# Minibinder variants against an isochorismatase-like protein

The target is an isochorismatase-like domain-containing protein, possibly a single domain of it. Its binding site consists mainly of two helical stretches and nearby loops.

Target sequence: MRQVLLIVDVQSTFSPPEWLVDGLRRLSANIPTIASVELHDEQVTPFERQLGWHPAAEDESLVEADQVFVKHGYGQSAEAIEYIRQLGVERVLVCGLQTETCVLAAGFALFDAGLMPTLVTDMTIGSSLDRSGKLGTDLWKHHFRQVTTSAQVLAELAGRE

Starting minibinder, 87 residues: GARALEILLDAIQILFDRIKGFAAEPDPDKELIQQSINEMRDFVQLFKTLARAYLKDNPEDIAYYQAQMAKVASDEDEVDAIEKKIN

Backbone model:
């Protein structure tokens, strides 16, 4: 299956747990990988005015990727969506944080582009609202249906060897 | 092949690290943890089966895969302790 891994916002700003970072490094070693990084720009997305808080203005992806796309709000950049569209993949595997926020937003953008957004349910974590990611996973299933796990993806790749 | 064995070791490690991460939560989801434990055990069995077959034709790699099996056995001991704690 032609597929790409999109790692959403796995960066120091959001304090991802070590098991998630390490797991994604292992998964990305087996699949073409892109990442998004959220950086604060108050002129583009006024986090400070709206929330009294903002993400870091400088940060980087904790997991190496073939391409890294900067975003300034919840949604994936048009540049990232266009890059993925040009790859001609059958699905986009989506992971990272936070399951019910930027990850879910990526799902909507990918769905609208016809890219078969598929959540990797064991490689995501939710906000303080629901750290397990169950809330975001339920929303994902409701909207896009397509879910998998890193273990299932890796088992499928091993079977092709 | 050796590539398939390394992929399975990655899957086992991902499952093990995730089991530990969720088991450390203040109110762990016992059903989710148990499902992950069961899945890890299935991959360990598959890895052992394929490794034994691979090593028949590739005896020069015995020391490496015996070390990997020992590490996996140690990880399974930790998972057994977690399973006991959640039940």
């Amino acid at each position: 299956m032609r597929q790409v891994l999109l790692i959403v916002d796995v960066q120091s700003t959001f304090s991802p747990p070590e098991w998630l970072v390490d797991g994604l490094r292992r998964l990305s070693a087996n699949i073409p990988t892109i990442a998004s990084v959220e950086l604060h720009d108050e002129q583009v997305t006024p986090f400070e005015r709206q929330l009294g808080w903002h993400p870091a203005a400088e940060d980087e992806s904790l997991v190496e990727a073939d391409q890294v796309f900067v975003k300034h709000g919840y949604g994936q950049s048009a540049e990232a969506i266009e890059y993925i569209r040009q790859l001609g993949v059958e699905r986009v595997l989506v992971c990272g944080l936070q399951t019910e926020t930027c990850v879910l937003a990526a799902g909507f953008a990918l769905f609208d582009a016809g890219l078969m957004p598929t959540l990797v349910t064991d490689m995501t974590i939710g906000s303080s609202l629901d750290r397990s990611g169950k809330l975001g996973t339920d929303l994902w299933k409701h909207h896009f249906r397509q879910v998998t796990t890193s273990a299932q993806v890796l088992a499928e790749l091993a079977g092709r060897e | 092949g050796a590539r398939a064995l390394e992929i399975l070791l990655d899957a086992i490690q991902i499952l093990f690290d995730r089991i530990k991460g969720f088991a450390a939560e203040p109110d762990p989801d016992k059903e989710l943890i148990q499902q992950s434990i069961n899945e890890m055990r299935d991959f360990v069995q598959l890895f052992k089966t394929l490794a034994r077959a691979y090593l028949k034709d590739n005896p020069e790699d015995i020391a490496y895969y015996q070390a990997q099996m020992a590490k996996v056995a140690s990880d399974e001991d930790e998972v057994d302790a977690i399973e006991k704690k959640i039940n």

One target stretch carries Trp19, Gly23, Arg26, Leu27 and Asn30. The other offers a largely nonpolar surface of Ala151, Leu154, Ala155, Leu157 and Ala158, while loops contribute Asp122, Met123 and Glu161. The binder's first helix makes most of the starting contacts, with its second helix alongside.

The structures and all changes in binding described here come from computation, not experiment. Each step applies one or more replacements to the running best, initially the starting design, and is judged against it.

## 1. Arg3 to Tyr and Ala4 to Tyr

Changing Arg3 to Tyr and Ala4 to Tyr, early in the first helix, is predicted to destabilize the complex. Tyr3 keeps the hydrogen bond to target Asn30 and Tyr4 still meets target Ala158, but both lose target Glu161, and binder Leu8 leaves Ala158. Lost positive charge or added bulk could be responsible. Neither replacement is kept.

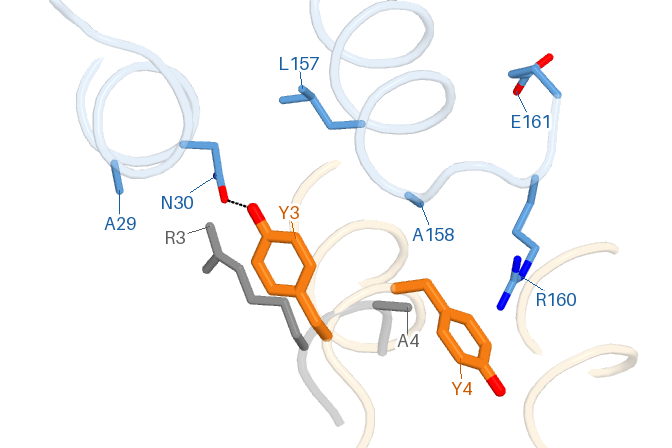
Arg3 to Tyr and Ala4 to Tyr near target Asn30, Ala158 and Glu161, with old side chains gray, new ones orange and target residues blue. In every panel, a dashed line is a polar contact in that particular model; the text goes by what most predictions agree on, which may be fewer bonds.

## 2. Glu39 to Asp

Glu39 to Asp, in the second helix, is expected to leave affinity about the same. Glutamate only grazes target Thr149 and Ala151, so little seems to be lost when the shorter aspartate falls out of reach. The starting design stays.

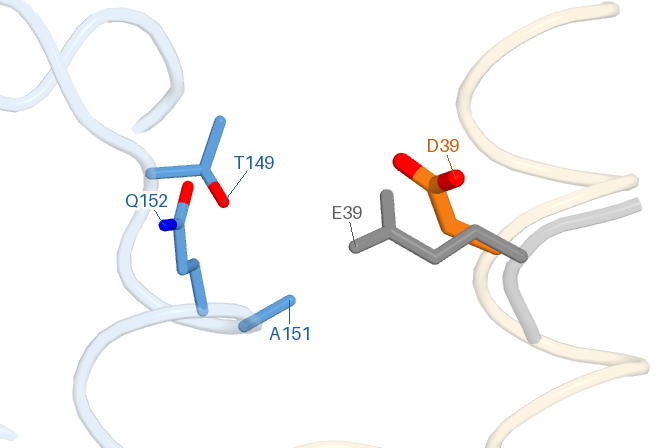
Glu39 to Asp beside target Thr149, Ala151 and Gln152.

## 3. Ile14 to Val and Glu39 to Asp

Ile14 to Val together with Glu39 to Asp is expected to reduce affinity greatly. In the first helix, Ile14 rests against target Gly23, Arg26 and Ser150; valine, one carbon smaller, reaches only Arg26. Binder Asp10 and Asp17 also lose their packing against target Arg26 and Trp19, respectively. Since Asp39 alone is neutral, underfilling at position 14 is the likely cause. The pair is dropped.

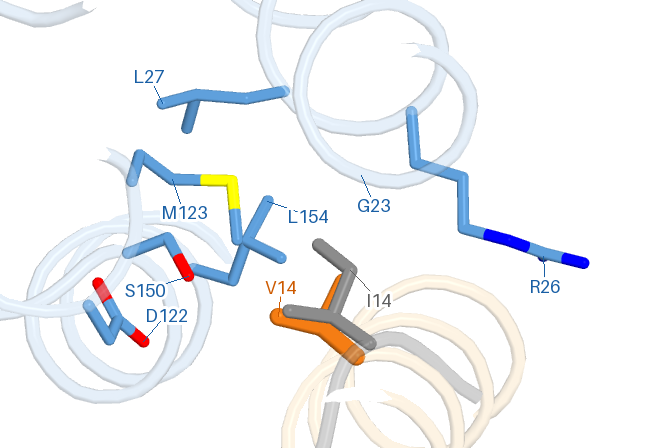
Ile14 to Val among target Gly23, Arg26 and Ser150.

## 4. Leu50 to Arg

Leu50 to Arg, in the second helix, is predicted to stabilize the complex. Leucine has no lasting contact with the target, whereas the longer arginine donates a hydrogen bond to the backbone of target Ala158. That bond may explain the gain, which comes despite binder Ile14 losing target Ser150. This variant becomes the running best.

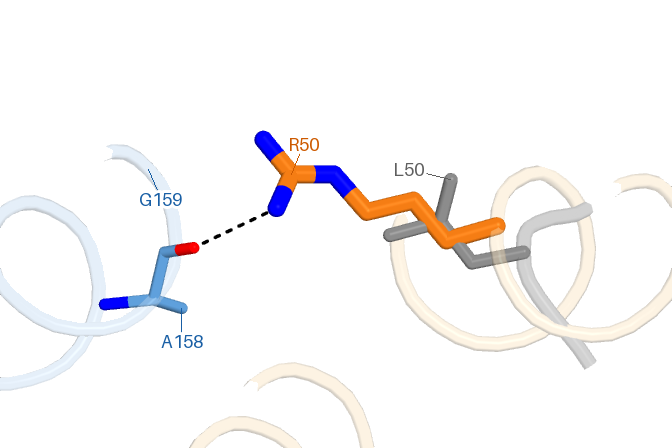
Leu50 to Arg near target Ala158 and Gly159.

## 5. Glu39 to Asp and Phe43 to Val

With Glu39 to Asp and Phe43 to Val, both in the second helix, the design is expected to be a much stronger binder. Phe43 lies against target Ala151 and Ala155, while valine just brushes Ala151 and Asp39 makes no persistent contact. Binder Ile14 regains target Ser150.

Asp39 alone changes little in step 2, which points to Val43, although the background now differs. Perhaps removing the bulky ring lets the first helix settle more snugly. Both replacements carry forward.

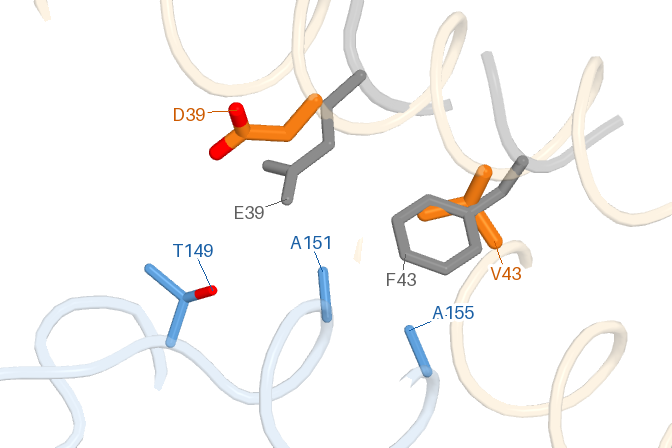
Phe43 to Val and Glu39 to Asp opposite target Thr149, Ala151 and Ala155.

## 6. Ala11 to Leu

Ala11 to Leu, in the first helix, is predicted to destabilize the complex severely. Leucine keeps alanine's contact with target Leu154 and adds Ala151. However, binder Ile14 loses target Met123 and Ser150, and binder Glu25 loses its salt bridge to target Arg131. The larger side chain probably wedges the surfaces apart, and Ala11 is retained.

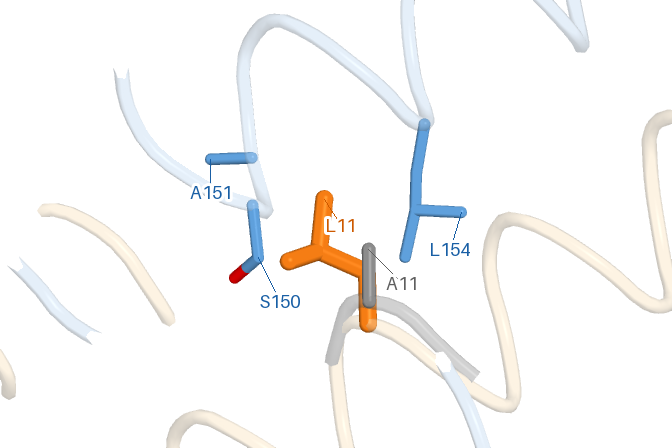
Ala11 to Leu facing target Ser150, Ala151 and Leu154.

## 7. Leu46 to Tyr

Leu46 to Tyr, in the second helix, leaves predicted stability essentially unchanged. Leucine skims target Ala155, and tyrosine skims both Ala155 and Gly159. The ring apparently finds too little surface to bury, and the running best stands.

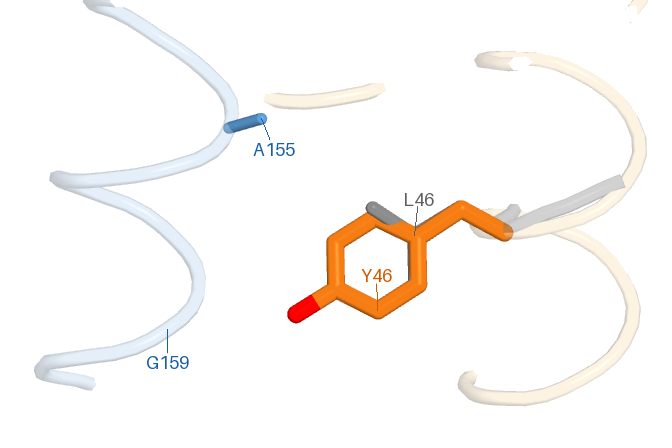
Leu46 to Tyr beside target Ala155 and Gly159.

## 8. Ile14 to Gln

Ile14 to Gln is expected to give a much weaker binder. Glutamine forms hydrogen bonds with target Arg26, Ser150 and the Gly23 backbone, but gives up isoleucine's packing against Met123 and Ser150. The salt bridge to target Arg26 shifts from binder Asp10 to Asp17, and binder Asp17 and Arg18 lose target Trp19. The new bonds probably cannot repay the cost of stripping water from a polar amide. Ile14 stays.

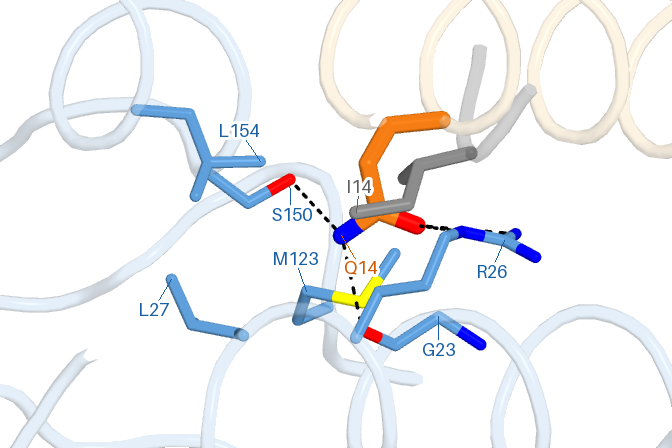
Ile14 to Gln among target Gly23, Arg26, Met123 and Ser150.

## 9. Ala4 to Asn

Ala4 to Asn is expected to reduce affinity. Asparagine preserves the contacts with target Ala158 and Glu161 and adds a hydrogen bond to the Ala158 backbone, so the contacts do not explain the loss. One possibility is that asparagine suits a helix less well than alanine. The replacement is set aside.

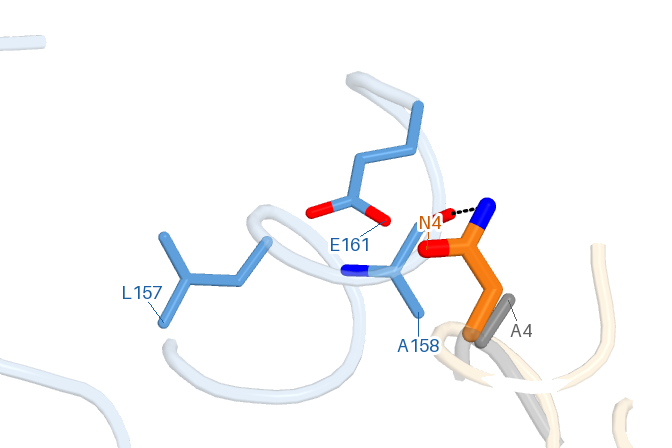
Ala4 to Asn near target Leu157, Ala158 and Glu161.

## 10. Glu25 to Asp

Glu25 to Asp, in a binder loop, is predicted to have little effect on stability. The shorter side chain loses the salt bridge to target Arg131, while binder Ile7 picks up target Glu161. The bridge seems to contribute little, as is common for ion pairs exposed to water. The running best keeps Glu25.

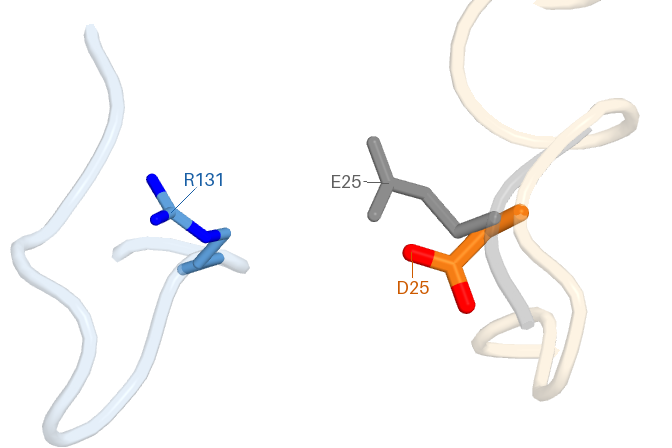
Glu25 to Asp beside target Arg131.

## 11. Ile7 to Gln

Changing Ile7 to Gln, in the first helix, is predicted to destabilize the complex. Glutamine still lies against target Leu154, Leu157 and Ala158, and adds hydrogen bonds to Asn30 and the Ala158 backbone. This nonpolar patch appears to prefer isoleucine's shape and hydrophobic surface to the extra bonds. Ile7 remains.

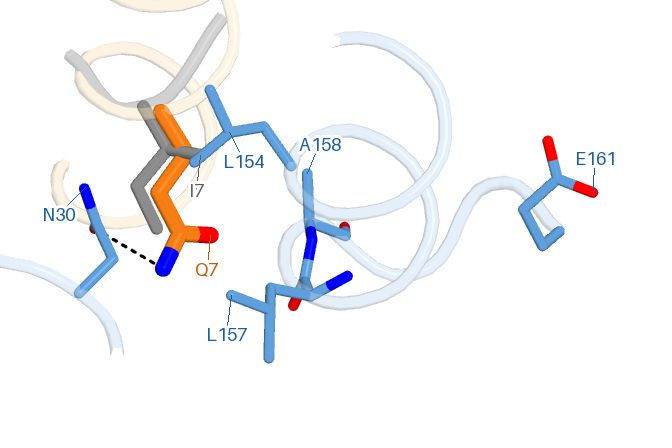
Ile7 to Gln against target Asn30, Leu154, Leu157 and Ala158.

## 12. Ala4 to Phe and Asp10 to His

Combining Ala4 to Phe with Asp10 to His, both in the first helix, is expected to reduce affinity sharply. Beforehand, Ala4 touches target Ala158 and Glu161, and Asp10 forms a salt bridge with target Arg26. The variant cannot be placed reliably on the target, so its contacts are unknown. Crowding at position 4 and lost charge at position 10 are both plausible causes. Neither replacement is kept.

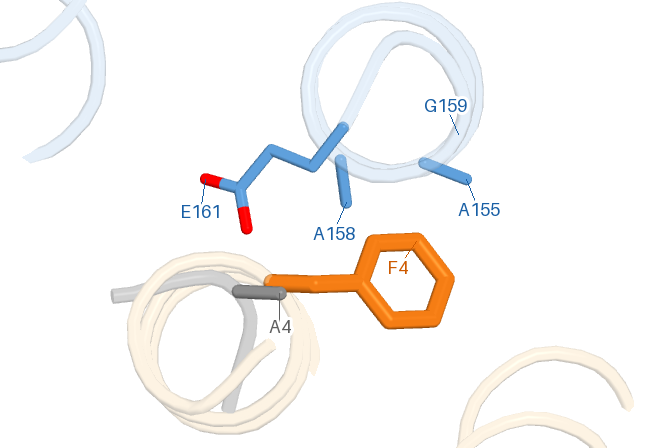
Ala4 to Phe with target Ala155, Ala158 and Glu161.

## 13. Asp10 to Phe

Asp10 to Phe alone is expected to make a far weaker binder. Again, the prediction settles on no trustworthy arrangement of the complex. Phenylalanine is bulky and cannot replace the salt bridge to target Arg26. Together with step 12, this suggests that the acidic side chain matters, and Asp10 stays.

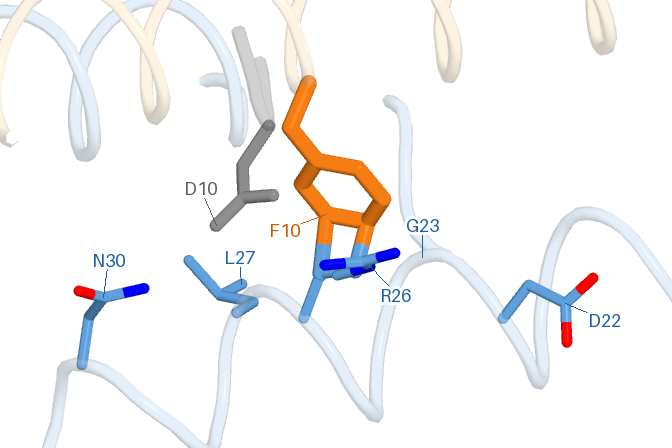
Asp10 to Phe with target Gly23, Arg26 and Asn30.

## 14. Phe22 to Leu

Phe22 to Leu, late in the first helix, is expected to enhance affinity. Phenylalanine sits against target Trp19 and Ser132, whereas leucine only grazes Trp19. Elsewhere, binder Ile7 gains target Glu161, binder Asp10 hydrogen-bonds to target Asn30, and binder Ile14 trades target Ser150 for Leu27. The bridge from binder Glu25 to target Arg131 is lost.

The smaller residue may let the helix seat better along its length. Leu22 joins the running best.

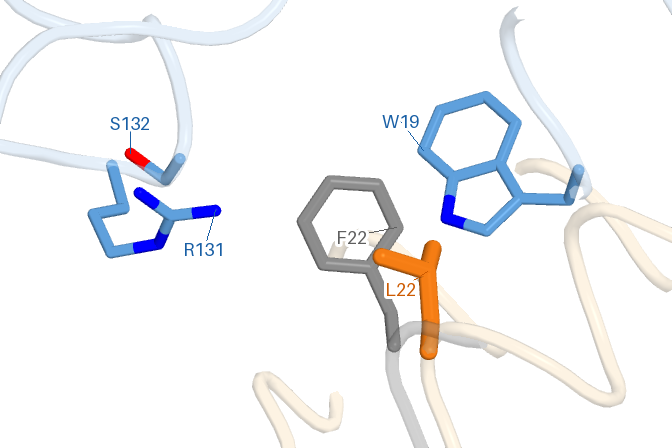
Phe22 to Leu near target Trp19, Arg131 and Ser132.

## 15. Ile7 to Phe and Asp39 to Asn

Ile7 to Phe with Asp39 to Asn is predicted to destabilize the complex. Phe7 keeps isoleucine's partners and adds target Asn30. Asn39 removes a negative charge near target Asp122 and lightly touches Thr149 and Ala151. Among other shifts, binder Arg3 exchanges its hydrogen bond to target Asn30 for a salt bridge to Glu161, and binder Ile14 loses target Leu27. The ring may displace the first helix, but the two effects cannot be separated. Both replacements are dropped.

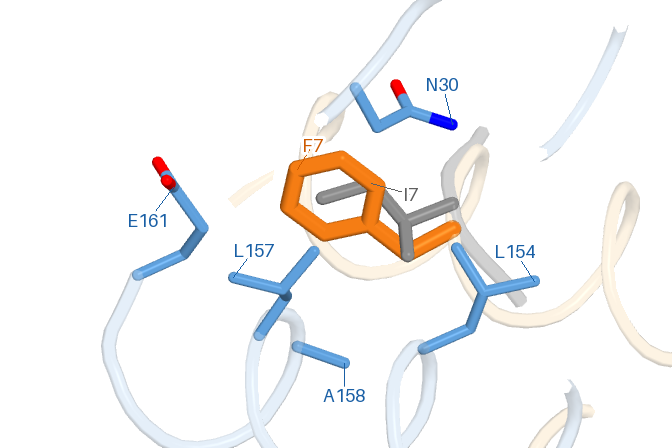
Ile7 to Phe among target Asn30, Leu154, Leu157 and Glu161.

## 16. Arg50 to Gln

Arg50 to Gln is expected to leave affinity roughly level. Glutamine loses the hydrogen bond to the target Ala158 backbone and finds no stable partner. This casts doubt on that bond as the reason for the gain in step 4; exchanging leucine for a polar residue may matter more. Arg50 is retained.

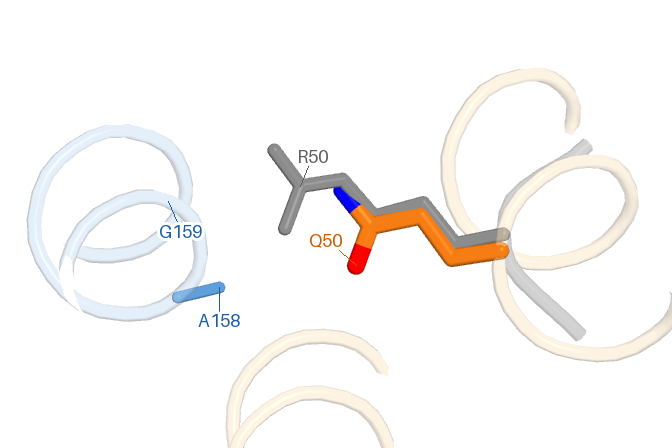
Arg50 to Gln near target Ala158 and Gly159.

## The overall best design

The best design is the one from step 14, carrying Phe22 to Leu, Glu39 to Asp, Phe43 to Val and Leu50 to Arg. It is expected to be a much stronger binder than the start, and its interface is predicted with confidence.

Final sequence: GARALEILLDAIQILFDRIKGLAAEPDPDKELIQQSINDMRDVVQLFKTRARAYLKDNPEDIAYYQAQMAKVASDEDEVDAIEKKIN

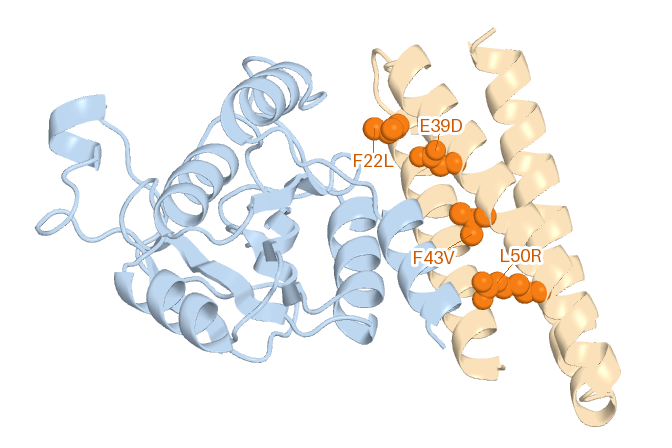
The final complex, with the target pale blue, the binder pale orange and side chains that differ from the start as orange spheres.

## What this target wants from a binder

The predictions favor an interface carried by the binder's first helix. Ile7 covers target Leu154, Leu157 and Ala158, acidic Asp10 pairs with target Arg26, and Ile14 fills the space by target Gly23, Leu27 and Met123. Small alanines suit binder positions 4 and 11. Binder Arg18 also contacts target Trp19 and Asp122, though no step tests it.

Around this core, the predictions favor leucine over phenylalanine at binder position 22, probably valine at 43, and a polar arginine or glutamine at 50. Positions 25, 39 and 46 tolerate the single replacements tried.

The changes to avoid are shrinking Ile14, putting glutamine at 7 or 14, enlarging Ala4 or Ala11, and removing the charge of Asp10. Extra contacts or hydrogen bonds do not by themselves improve predicted affinity; a close fit of the first helix appears to count for more.